# Mutating a minibinder against a TraR/DksA family regulator

The target is a TraR/DksA family transcriptional regulator from Bacteroidota.

Target sequence: MNNDQKKEVITKVFEEIKKTEKTIEEYKEQTKPIAFDKAVGRLSRMDAINNKSITEAALRQAESKLNNLKHVLTQVDKEGFGLCARCKNPIPIGRMFLMPQTSHCVNCAV

Starting binder: PISPALRRDILRLIDRFAEGAPVADVRRAFRRILRRHPDLRAQFDRLRRSRRGDPEVARKVADFDAATGSVDDEASARRLVEALAFYLSQ

Computed backbone of the complex, before any changes:
Amino acid sequence: MNNDQKKEVITKVFEEIKKTEKTIEEYKEQTKPIAFDKAVGRLSRMDAINNKSITEAALRQAESKLNNLKHVLTQVDKEGFGLCARCKNPIPIGRMFLMPQTSHCVNCAV
Amino acid sequence: PISPALRRDILRLIDRFAEGAPVADVRRAFRRILRRHPDLRAQFDRLRRSRRGDPEVARKVADFDAATGSVDDEASARRLVEALAFYLSQ
Repeated sequence: MNNDQKKEVITKVFEEIKKTEKTIEEYKEQTKPIAFDKAVGRLSRMDAINNKSITEAALRQAESKLNNLKHVLTQVDKEGFGLCARCKNPIPIGRMFLMPQTSHCVNCAV
Repeated sequence: PISPALRRDILRLIDRFAEGAPVADVRRAFRRILRRHPDLRAQFDRLRRSRRGDPEVARKVADFDAATGSVDDEASARRLVEALAFYLSQ
């Protein structure tokens, strides 16, 4: 991977970090307690509880993605950056632009 | 959870696009994925329902849905590829 390609991957990682941080903030806002008018009743309250649980799962996944993206930044200056973590074959550069958190080639990804 | 076979098929399509494959090849590879993985449309529907209110999810699912109808130019192929890459990241 040349320096221009590495610079573009780093740019994509920062872009994805920004989007992921915004998503995390939005999910945290959506999981705050919901006040209900007594006239709305328990069915509306149950729907809100169910949506909160689904959003909390999504929040945890977004936090995991953010951690993976930050890990990529710690690896960019190391030997073997851009190689599959398992087989050491190069990962196609365009895949790294599209999925900057990627660490495995198509044959080793599971 | 995404099956290993589906993951590999999607990653191969992404890699082909990334390497400059013609739009027709991307379209053919996507149609093959839909045939081999008939529940994929349902999986995108579940993603939409489970993440209601997330505009990025809504956009990516819409891009996937549009691609099941047609993939006619590089812009639509890119939207499909980005939707599939997004799906793998969930």

All structures and binding outcomes here are computed predictions, untested by experiment.

## 1. E56->T

Binder E56, in helix 4, forms a salt bridge with target K19. Introducing E56->T lowers the predicted affinity, so E56 stays. Threonine makes no lasting contact, probably because it is short and uncharged.

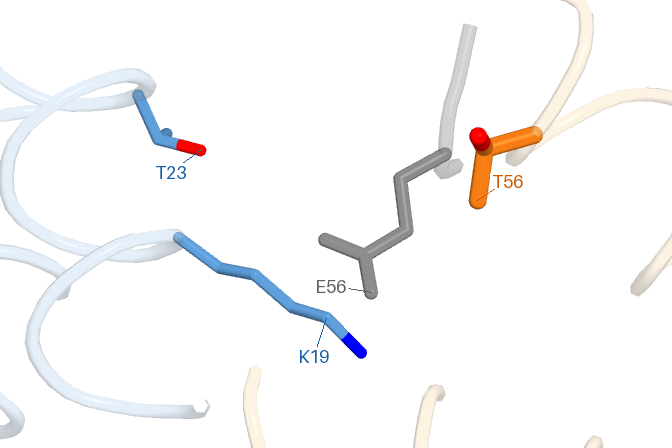
E56->T beside target K19 and T23, with the old side chain gray, the new one orange and target residues blue. Dashes in these pictures mark polar contacts in a single prediction; the text counts only contacts that most of the models share.

## 2. R7->E, A18->L, V81->E

In helix 1, R7 rests on target A109 and V110, and A18 on target G94; V81, in helix 5, meets target L98. Under these mutations, predicted binding is far worse, and none is kept. The mutant cannot be placed reliably. Crowding at G94 or a charge against L98 could each be responsible.

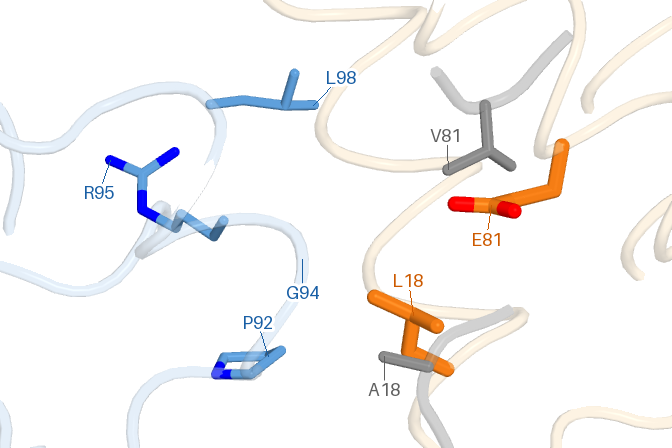
A18->L and V81->E near target P92, G94, R95 and L98.

## 3. Y87->F

Y87, in helix 5, has no stable contact with the target. Y87->F is predicted to leave the binder about on par with the working design, which keeps tyrosine. Phenylalanine finds no partner either, and the hydroxyl seems to matter little.

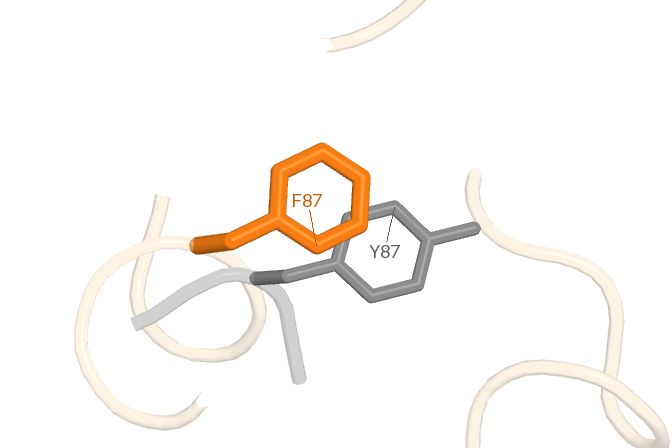
Y87->F, with no target residue close enough to show.

## 4. D15->Y

D15, in helix 1, lies against target P92 and pairs with target R95. In brief, the prediction for D15->Y is far worse, and D15 stays. No dependable complex emerges, plausibly because tyrosine removes the charge that complements R95 and adds a bulky ring.

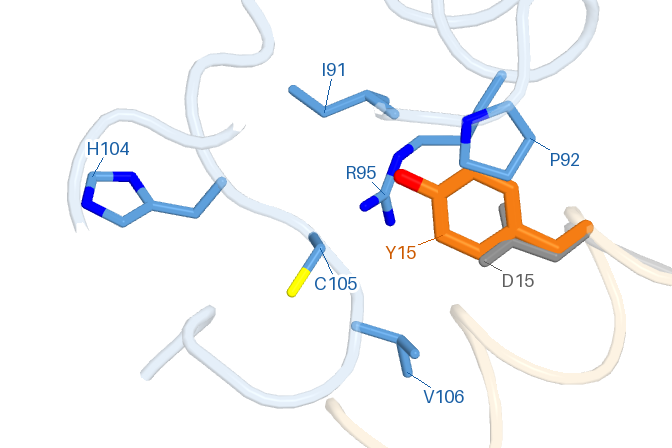
D15->Y overlaid on the working design's pose, near target P92, R95 and V106.

## 5. Y87->L

The same noncontacting tyrosine now becomes leucine. Introducing Y87->L raises the predicted affinity, and this mutant becomes the working design. L87 also lacks stable target contacts. Elsewhere, binder R51 gains a hydrogen bond to target T23, while binder V81 and Q90 let go of target L98 and Q61. The contacts at position 87 do not explain the gain; since phenylalanine is neutral, removing the ring may let the binder settle differently.

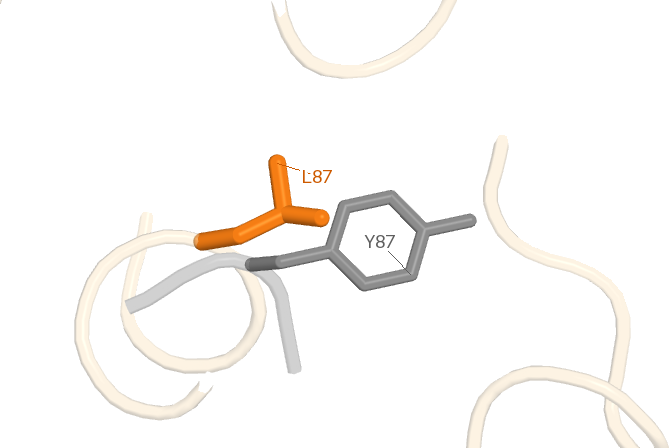
Y87->L, with no target residue near enough to draw.

## 6. D15->V, S50->K, A85->M

D15 holds target P92 and R95, S50 in helix 3 grazes target Y27 and Q30, and A85 in helix 5 sits on target M99. With these mutations, modelled binding is much worse, and all are dropped. There is no trustworthy pose. Losing the R95 salt bridge would fit the D15->Y result, though the other mutations may contribute.

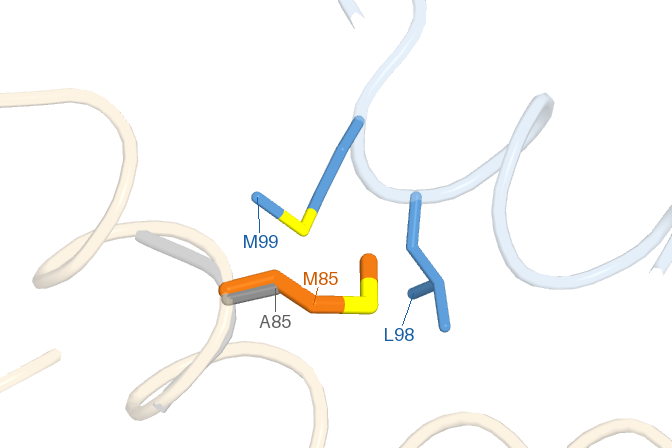
A85->M overlaid on the working design's pose, beside target L98 and M99.

## 7. R8->I, R49->T, S50->I

R8, in helix 1, brushes target V106. In helix 3, R49 has no regular target partner and S50 skims target Y27 and Q30. Together, the mutations are predicted to make the binder far superior to the working design, and all are carried forward.

I50 nestles against target Y27 and I54 and has a backbone hydrogen bond with target Q30, while binder R46 now reaches I54 too. I8 only brushes target V106 and A109, and T49 remains unengaged. A hydrophobic side chain covering this aromatic and aliphatic patch is the likeliest explanation, although S50->I is not tested alone.

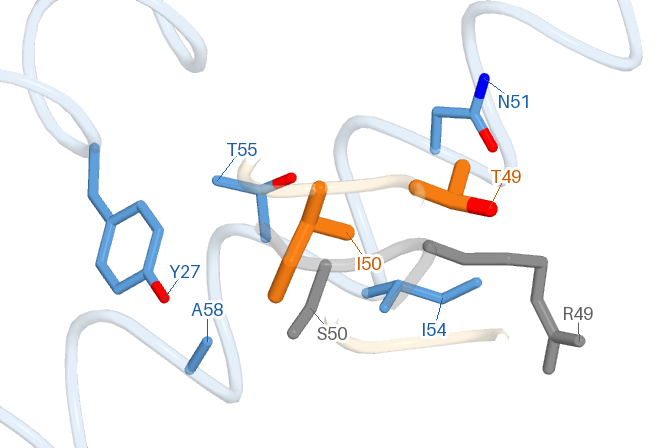
S50->I and R49->T near target Y27, I54, T55 and A58.

## 8. Q90->I

In the working design, the binder's terminal Q90 again has a backbone hydrogen bond with target Q61. If I had to sum up the prediction for Q90->I in a word, it'd be worse, so Q90 stays. Isoleucine only skims target Y27 and Q61. Binder V81 regains target L98, but binder R46 leaves target I54. The mutation may shift the chain end out of hydrogen-bonding position.

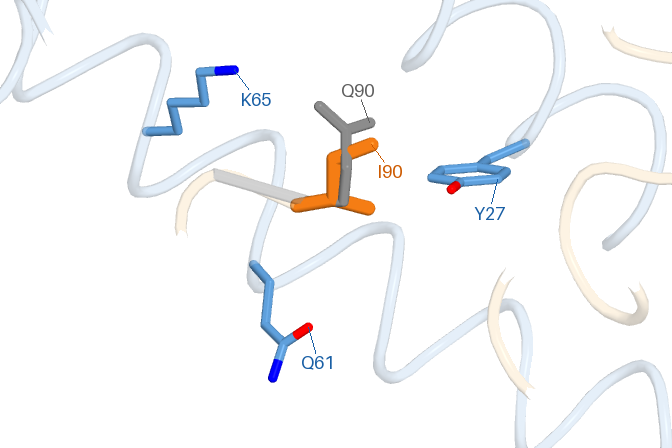
Q90->I beside target Y27, Q61 and K65.

## 9. L11->W

L11, in helix 1, tucks among target R95, M99 and V106. Introducing L11->W sharply reduces the predicted affinity, and leucine is retained. The mutant has no convincing placement, suggesting that the indole is too large for this hollow.

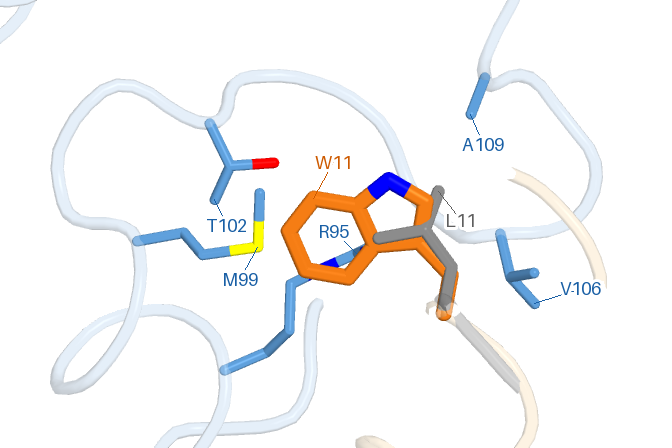
L11->W overlaid on the working design's pose, among target R95, M99 and V106.

## 10. R7->A, L11->F, Q90->T

R7 by now has no persistent target contact, L11 sits among target R95, M99 and V106, and Q90 bonds with target Q61. Under these mutations, computed binding is far worse, so the working design stands. The pose is too uncertain to read. Another aromatic at position 11 is my suspect, but its effect is not isolated.

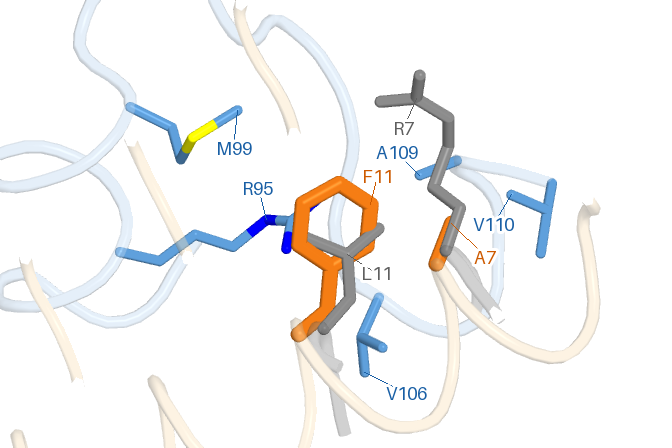
L11->F and R7->A near target R95, M99, V106, A109 and V110.

## 11. R51->A

R51, in the loop after helix 3, lies along target T23 and Y27 and hydrogen-bonds to T23. R51->A is expected to make the binder inferior to the working design and is set aside. Alanine holds neither residue, and binder I14 also loses target R95. Arginine's reach and hydrogen-bond donors probably both help.

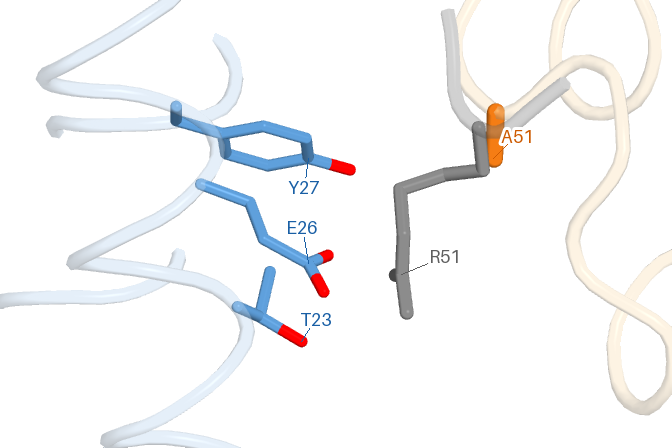
R51->A beside target T23, E26 and Y27.

## 12. R7->E, I14->P, E56->Y

R7 has no regular target partner, I14 in helix 1 leans on target R95, and E56 pairs with target K19. In short, the predicted outcome is far worse, and nothing is kept. No reliable pose results. Proline could distort helix 1, and tyrosine cannot form the salt bridge, but their effects cannot be separated.

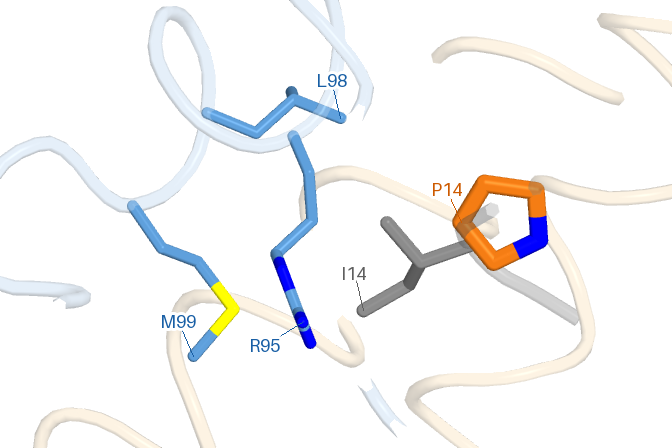
I14->P overlaid on the working design's pose, near target R95, L98 and M99.

## 13. R51->D

R51, the partner of target T23 and Y27, now has its charge reversed. Introducing R51->D decreases the modelled affinity, so arginine stays. Aspartate touches and hydrogen-bonds to Y27, but loses T23 and sits near target E26, where repulsion is likely. Binder I50 and V81 pick up target A58 and L98, while the I50 bond with target Q30 and binder R46's contact with target I54 disappear. Since alanine also does worse, losing arginine may matter as much as adding an acid.

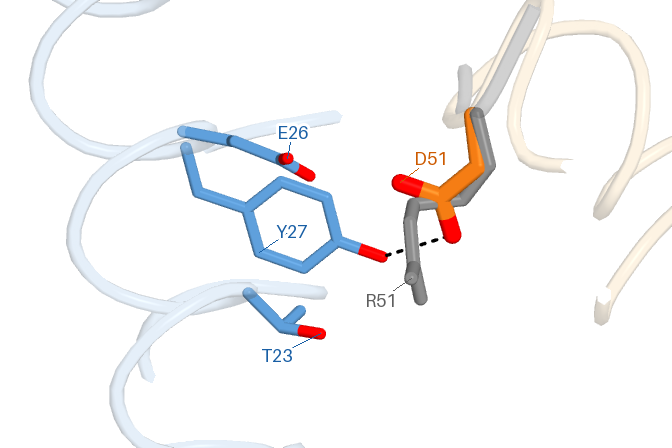
R51->D beside target T23, E26 and Y27.

## 14. L11->D, A29->E, I50->S

L11 occupies the hollow by target M99, A29 in helix 2 has no lasting target contact, and I50 covers target Y27 and I54. Under these mutations, predicted binding is far worse, and they are discarded. The binder's placement becomes uncertain, plausibly because both hydrophobic anchors turn polar at once.

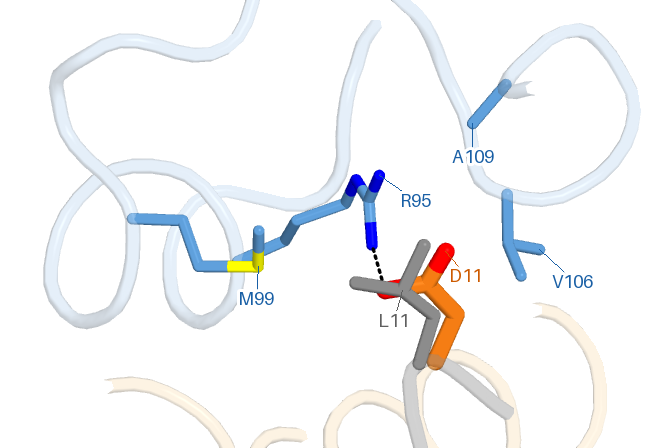
L11->D among target R95, M99, V106 and A109.

## 15. R46->E, L47->F, I50->K

Along helix 3, R46 touches target I54, L47 grazes target Y27, and I50 engages both, along with target Q30. These mutations are predicted to leave the binder far inferior to the working design, and none is adopted.

E46 and F47 make no stable contact, and K50 keeps only I54. Binder I14 and R51 lose packing against target R95 and T23. New contacts from binder E56, V81 and S89 to target K19, L98 and K65, respectively, apparently cannot offset a loosened helix 3.

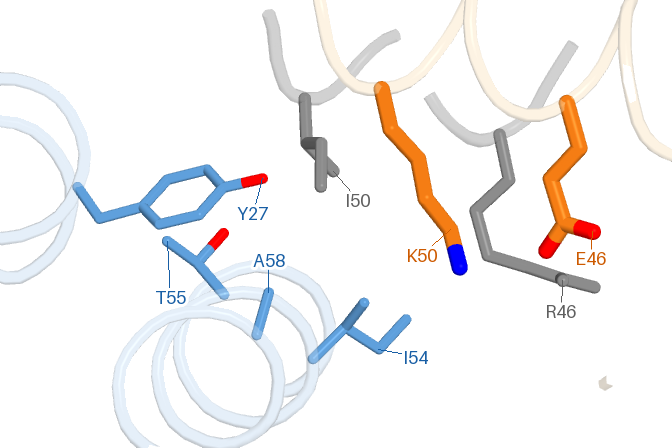
I50->K and R46->E near target Y27, I54, T55 and A58.

## 16. I8->A, E19->F, E56->V

I8 brushes target V106 and A109, E19 in helix 1 rests on target P92, and E56 pairs with target K19. Summed up, the prediction is much worse, and the working design is unchanged. No credible pose remains. Losing the salt bridge probably contributes, but E56->T alone was milder, so the other mutations may add to the loss.

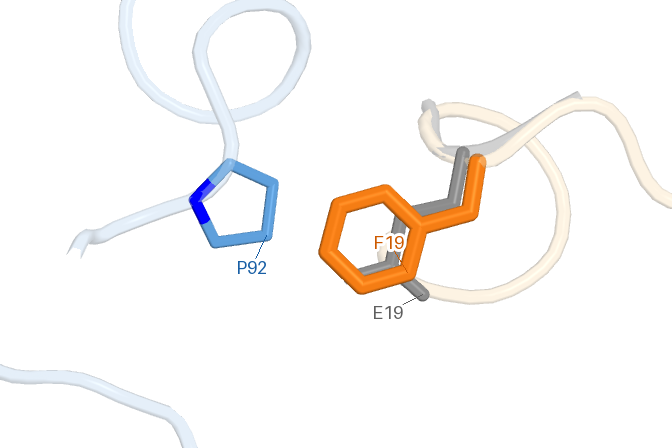
E19->F overlaid on the working design's pose, beside target P92.

## The best design and what the predictions favor

Mutant 7 ranks best, far above the start in predicted binding, and carries R8->I, R49->T, S50->I and Y87->L.

Final binder: PISPALRIDILRLIDRFAEGAPVADVRRAFRRILRRHPDLRAQFDRLRTIRRGDPEVARKVADFDAATGSVDDEASARRLVEALAFLLSQ

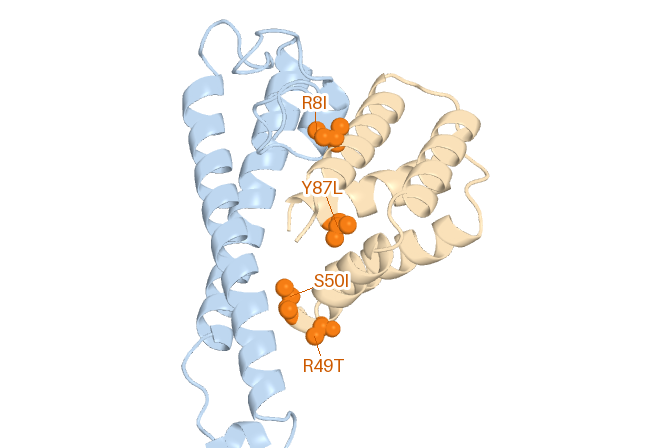
The final complex, with the target pale blue, the binder pale orange and side chains that differ from the start as orange spheres.

The predictions favor a binder that covers two patches with aliphatic side chains flanked by polar partners. At one, binder L11 fits among target R95, M99 and V106, and an acid at position 15 pairs with R95. Binder I14, A18 and E19 line target R95, G94 and P92, while binder A85 and L88 cover M99 and binder S89 bonds to target Q101.

At the other, binder I50 covers target Y27 and I54, supported by binder R46. Around it, the models prefer arginine at 51 for target T23, glutamate at 56 for target K19, and glutamine at 90 near target Q61. Off the interface, leucine at 87 does better than either aromatic.

The predictions argue against bulky rings at 11, losing the acids at 15 or 56, and a short or acidic residue at 51. Polar residues at 11 or 50 and proline in helix 1 also look unfavorable, though that evidence comes only from combined mutations.